Scientist: The target is a bacterial acyl carrier protein: MNVAEVYPKVREIIADVLVIDEEEISLNSSLIEDLGAESIDFLDLVFQLEKEFKIKIPRGQLEKNARGDLAEDEFEKGGILTTSGLQALKNYLSEVPADRFKENMKVNEIPVLFTVETFCKLVISAIAQQQATETVA

The starting nanobody, numbered sequentially, is: QVQLAESGGGLVQPGGSLRLSCSASGGVDKFKTMGWYRQAPGKQRELVASIYNNRYDTTNYADSVKGRFTISRDNVEKRVYLEMNNLKPEDTAVYYCNARRGKKEYWGQGTQVTVSS

Predicted complex (target, then binder):
């Protein structure tokens, strides 16, 4: 599975959840800054993606993935990303243009970075994880 | 061009009821969020109630109106309603319909609600 294969359906779902036209959406669209998503919309979006692709996306999975193997105090201190935390975030959100990342970025600002492509990658990763679990079992 | 039209305001005695209605050109189902705000003289506009266009029809209410006011959306009639019961003098305000789609926000012209003896 690749981004091009999941994008048409992910776009359709985002349009339905945010009540906008599909033509307003592109891969690099920020859900919050460009499309007007709010916190409650992410819950519905995740639910609809899980239903459509028959996957599980645990709460906070994007943030957990960005932190990776870093300890919590290596990722952030007092709600502000460390240098190593910011670099880990940049590496994980490689689809996000570098100029959207700020020094002293707050942890609660991370969702502002999420793009349509971010969710496409999340779906692809969840599909791969689901298939691996079913093969072992 | 989106146009919101409120109706149902008026004068009512304490303990009375009113039902506000808001229509939107092109229908109410094209907005992610619709709701009601109010502004009393000399005060800032405050949220009263909102309803999301999601499969749960999630609602949100100001603490001062919980249990007394009910917001609803009717896609067939293309209206959003605010049922106001057990009205109090402090509910006196101009009530504004609000709608949001994407990054855009739209307001009606307002309808006066006056609660007085």
């Amino acid at each position: 599975m690749n981004v091009a294969e999941v994008y048409p359906k992910v776009r359709e779902i985002i349009a339905d959840v945010l009540v906008i036209d599909e033509e307003e959406i592109s891969l690099n669209s920020s859900l919050i800054e460009d499309l007007g998503a709010e916190s409650i919309d992410f819950l519905d979006l995740v639910f609809q993606l899980e239903k459509e692709f028959k996957i599980k996306i645990p709460r906070g999975q994007l943030e957990k993935n960005a932190r990776g193997d870093l300890a919590e105090d290596e990722f952030e201190k007092g709600g502000i990303l460390t240098t190593s935390g910011l670099q880990a975030l940049k590496n994980y959100l490689s689809e996000v243009p570098a100029d959207r990342f700020k020094e002293n970025m707050k942890v609660n600002e991370i969702p502002v970075l999420f793009t349509v492509e971010t969710f496409c990658k999340l779906v692809i990763s969840a599909i791969a994880q689901q298939q691996a679990t079913e093969t072992v079992a | 061009q989106v146009q919101l039209a409120e109706s149902g305001g008026g004068l009512v005695q304490p303990g009375g009821s009113l039902r506000l209605s808001c229509s939107a050109s092109g229908g109410v189902d094209k907005f992610k969020t619709m709701g009601w705000y109010r502004q009393a003289p000399g005060k800032q506009r405050e949220l009263v109630a909102s309803i999301y266009n999601n499969r749960y029809d999630t609602t949100n209410y100001a603490d001062s109106v919980k249990g007394r006011f009910t917001i609803s959306r009717d896609n067939v009639e293309k209206r959003v309603y605010l049922e106001m019961n057990n009205l109090k003098p402090e509910d006196t305000a101009v009530y504004y319909c609000n709608a949001r789609r994407g990054k855009k926000e739209y307001w009606g012209q307002g309808t006066q609600v006056t609660v007085s003896s």

Colleague: All the structures and binding effects here are computed, and none is measured.

Scientist: The binder's N53, in CDR2, rests against target V19. What does N53→A do?

Colleague: It gives a poorer predicted binder, with no reliable pose. Alanine may be too short to keep that contact.

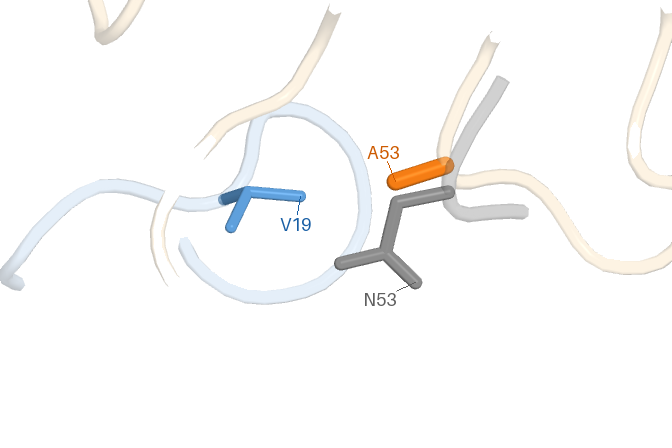
N53→A beside target V19, with the old side chain gray, the new one orange and the target's residues blue. Throughout, dashed lines are the polar contacts of just the one model drawn; the text follows the consensus of the predictions, so the two can differ.

Scientist: In CDR3, G102 only grazes target I20, L35 and G36. What about G102→E?

Colleague: That is computed to be strongly unfavorable, and the binding mode becomes uncertain. A carboxylate probably suits neither those nonpolar neighbors nor the acidic surface around them.

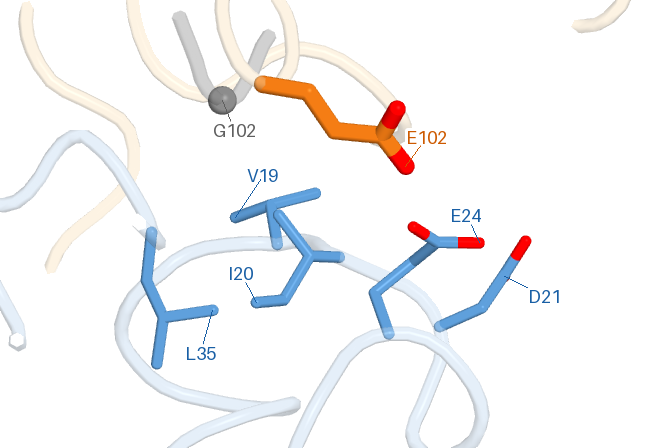
G102→E with target V19, I20, D21, E24 and L35.

Scientist: D29, in CDR1, just brushes target V19. And with D29→R?

Colleague: The design is a poorer predicted binder, without a trustworthy pose. Positive charge might seem right for an acidic target, and the contacts don't explain this result.

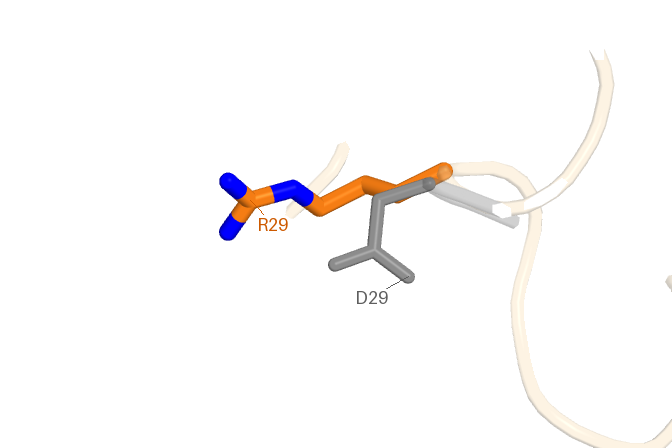
D29→R, with no target residue close enough to be drawn.

Scientist: Take Y52→M with R55→F, in CDR2. Y52 hydrogen-bonds to target E38 and lies against I40, while R55 forms a salt bridge with target D44 and touches F47.

Colleague: The pair is computed to be unfavorable and yields no dependable pose. Losing the two polar interactions may matter, but neither replacement can be blamed individually.

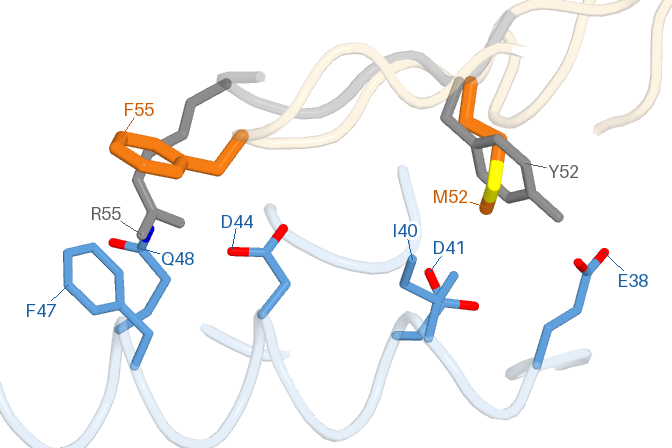
Y52→M and R55→F with target E38, I40, D41, D44, F47 and Q48.

Scientist: Back at G102, with its faint contacts to target I20, L35 and G36, what does G102→L do?

Colleague: It makes a better predicted binder, which becomes the working design. The leucine nestles against target I20 and L35, probably covering a greasy patch that glycine leaves open and glutamate suits badly.

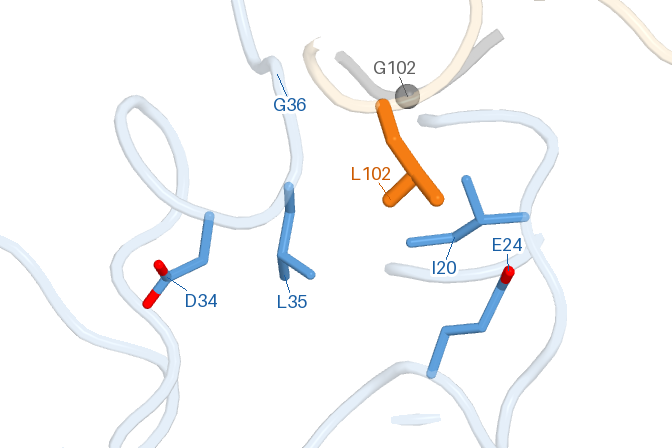
G102→L with target I20, E24, D34, L35 and G36.

Scientist: Its CDR3 neighbor R101 forms salt bridges with target D21 and E24, touches I20 and hydrogen-bonds to the V19 backbone. How does R101→Y fare?

Colleague: It is a poorer predicted binder than the working design. Tyrosine still touches target I20 and hydrogen-bonds to the D21 backbone, while the binder's L102 gains contact with target E24. Those contacts apparently cannot make up for the lost salt bridges.

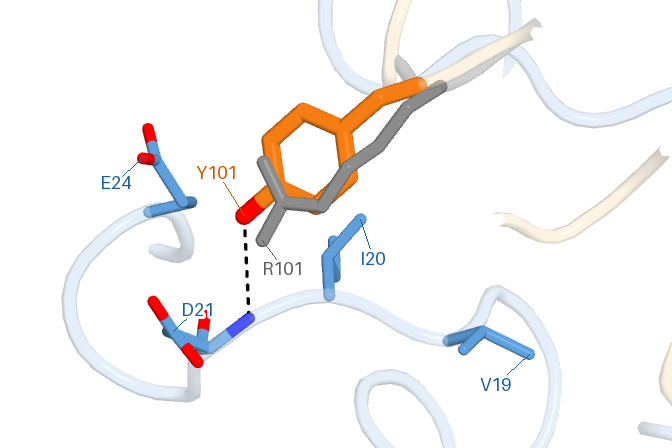
R101→Y with target V19, I20, D21 and E24.

Scientist: Suppose R101→H comes with K103→R. R101 has those salt bridges, and K103, also in CDR3, lies against target E33 and G36.

Colleague: Together they are computed to be highly unfavorable, with no convincing pose. Histidine is short and mostly neutral, so it may miss the target's acids, though K103→R could also contribute.

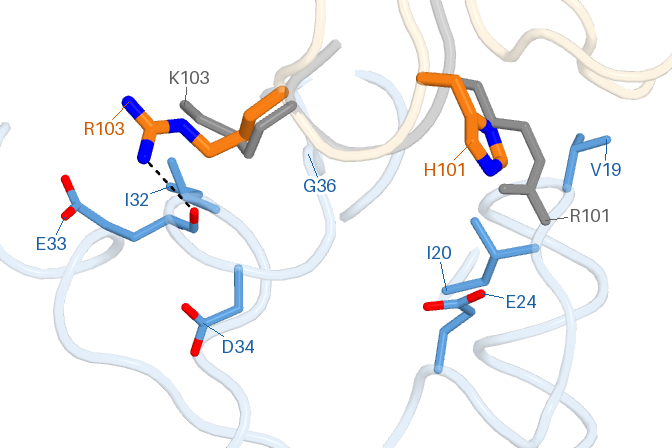
R101→H and K103→R with target V19, I20, E24, I32, E33, D34 and G36.

Scientist: What about R101→P with L102→R, changing both the partner of target D21 and E24 and the leucine on target I20 and L35?

Colleague: The result is a far poorer predicted binder that cannot be placed with confidence. Proline removes a charge and may distort the loop, and arginine is less suited to a nonpolar patch. Their effects can't be separated here.

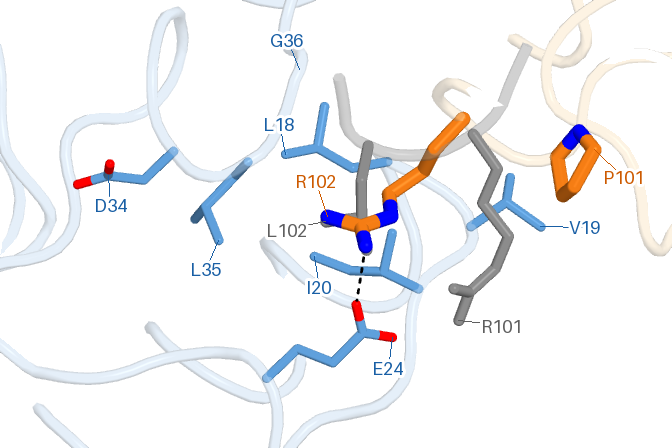
R101→P and L102→R with target L18, V19, I20, E24, D34, L35 and G36.

Scientist: And R101→N alone, at the position spanning target V19, I20, D21 and E24?

Colleague: That is computed to be very unfavorable. Asparagine barely reaches target V19. The binder's K32 and R100 also lose their salt bridges to target E38, and K32 stops packing against target D41. This suggests that R101 helps hold the wider interface in place.

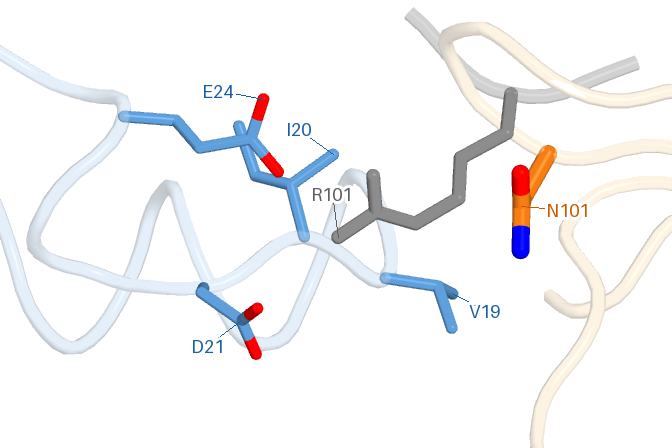
R101→N with target V19, I20, D21 and E24.

Scientist: N54, in CDR2, lightly touches target I40 and D44. What follows from N54→T?

Colleague: A poorer predicted binder. Threonine only skims target V17. The binder's K32 gains a hydrogen bond to the target's G36 backbone and R55 meets target Q48, but N53 loses target V19. The branched side chain may shift the loop.

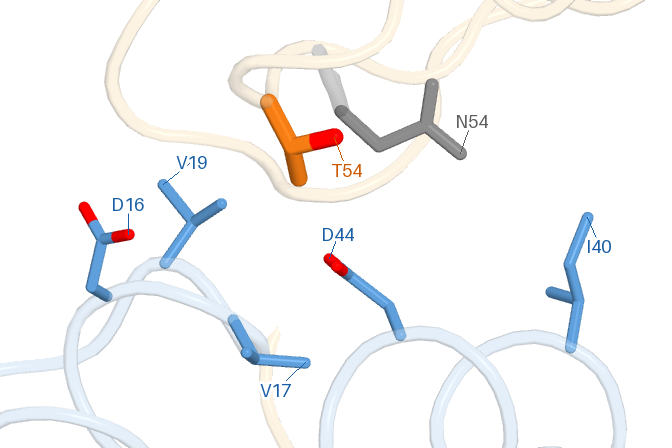
N54→T with target D16, V17, V19, I40 and D44.

Scientist: N53 sits against target V19 in the working design. How about N53→D?

Colleague: It is computed to be strongly unfavorable. Aspartate keeps that contact, although the binder's R101 loses its hydrogen bond to the target's V19 backbone. With the shape almost unchanged, negative charge near an acidic target is the likely problem.

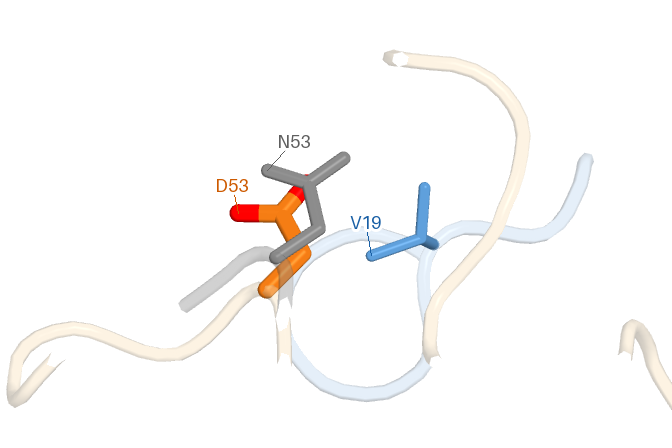
N53→D beside target V19.

Scientist: Consider D57→G with L102→R. D57, in CDR2, has no steady target contact, and L102 covers target I20 and L35.

Colleague: This design is a poorer predicted binder. G57 makes no lasting contact either. R102 keeps target I20 and L35, forms a salt bridge with E24 and hydrogen-bonds to the D34 backbone. The binder's R55 and Y56 pick up target Q48 and D44 respectively, while R101 loses its backbone hydrogen bond. Burying a charge or loosening CDR2 could outweigh the added contacts.

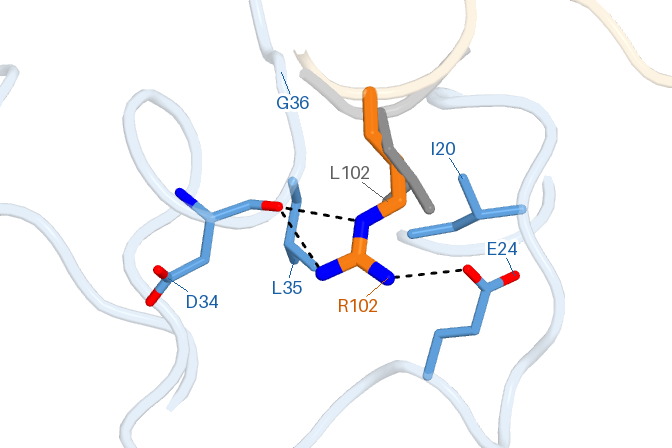
L102→R with target I20, E24, D34, L35 and G36.

Scientist: What does R101→F do to the position that pairs with target D21 and E24?

Colleague: It produces a much poorer predicted binder with no settled pose. Phenylalanine offers neither arginine's charge nor tyrosine's hydroxyl, which may explain why it fares worse than both.

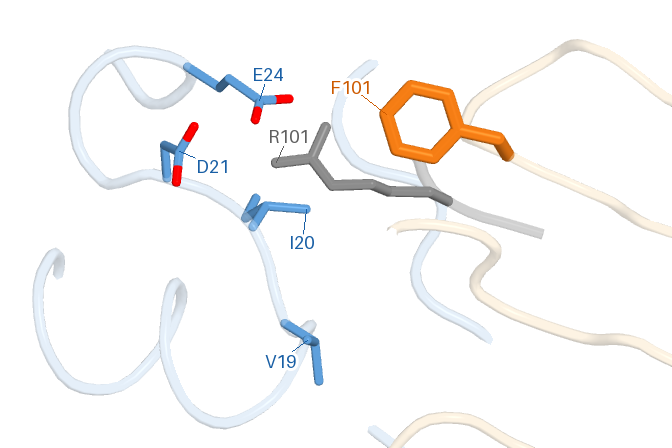
R101→F with target V19, I20, D21 and E24.

Scientist: In CDR1, K32 lies against target L18, V19 and D41 and forms salt bridges with E38 and D41. What about K32→M?

Colleague: The replacement is computed to be highly unfavorable, leaving the pose in doubt. Methionine has a similar shape but no charge, which points to the importance of those salt bridges.

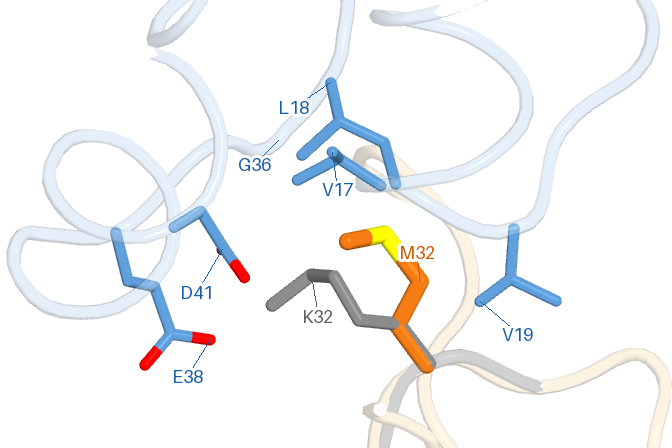
K32→M laid onto the earlier design's pose, with target V17, L18, V19, G36, E38 and D41.

Scientist: Take Y56→W with K103→I. Y56, in CDR2, has no consistent target contact, and K103 touches target E33 and G36.

Colleague: That is a better predicted binder, and both replacements enter the working design. W56 settles against target D44 and I103 against target D34, though R101 loses its hydrogen bond to the target's V19 backbone. Closer packing may be responsible, but either replacement could supply the gain.

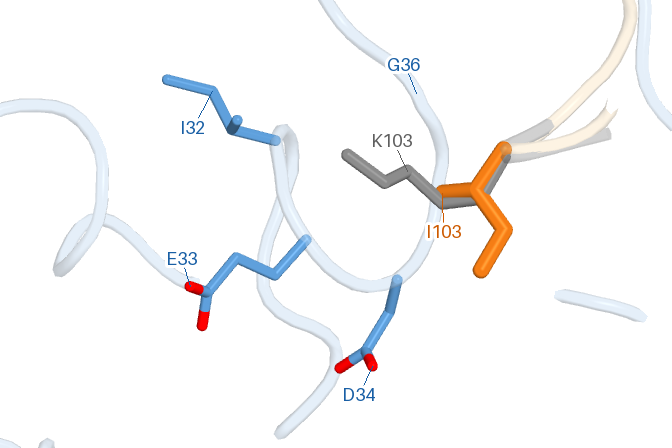
K103→I with target I32, E33, D34 and G36.

Scientist: K32 still lies along target L18 and V19 and pairs with E38 and D41. How does K32→W fare?

Colleague: It is a far poorer predicted binder, and no reliable pose emerges. Like methionine, tryptophan cannot pair with the two acids, and its bulk may also crowd the site.

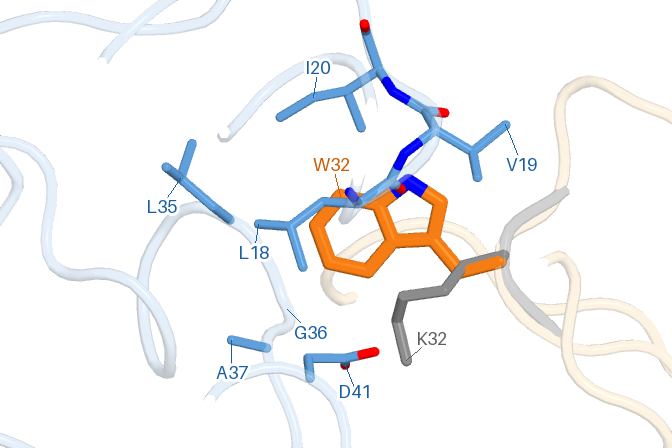
K32→W laid onto the earlier design's pose, with target L18, V19, I20, L35, G36, A37 and D41.

Scientist: Which design comes out best overall?

Colleague: The one carrying Y56→W, G102→L and K103→I: QVQLAESGGGLVQPGGSLRLSCSASGGVDKFKTMGWYRQAPGKQRELVASIYNNRWDTTNYADSVKGRFTISRDNVEKRVYLEMNNLKPEDTAVYYCNARRLIKEYWGQGTQVTVSS

It is a far better predicted binder than the start, with moderate confidence in its modelled interface.

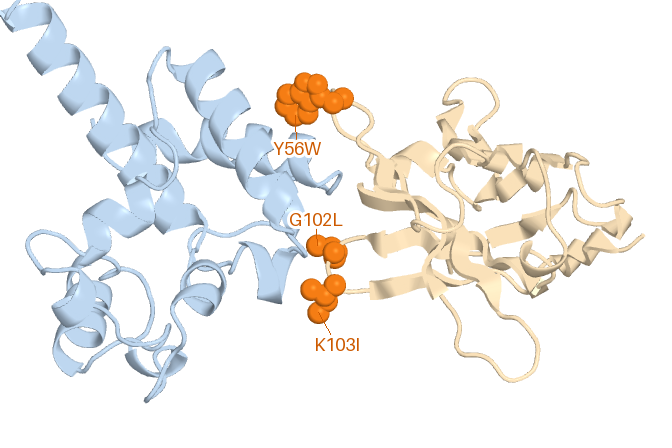
The whole final complex, with the target pale blue, the binder pale orange and side chains that differ from the start as orange spheres.

Scientist: So what does this target want from a binder?

Colleague: The predictions favor long, positive side chains facing its acids, especially K32 toward target E38 and D41, and R101 toward target D21 and E24. The binder's R100 also pairs with target E38, and R55 now pairs with target D16.

They favor nonpolar packing alongside those charges, most clearly L102 on target I20 and L35. W56 and I103 are supported only as a pair. The binder's Y52 and T58 cover target I40, with Y52 also hydrogen-bonding to target E38, and asparagine is preferred at binder positions 53 and 54.

The predictions argue against neutral replacements at binder positions 32 and 101, and against acids at 53 and 102. Nor do they reward positive charge everywhere, since D29→R and both designs containing L102→R are computed to be unfavorable.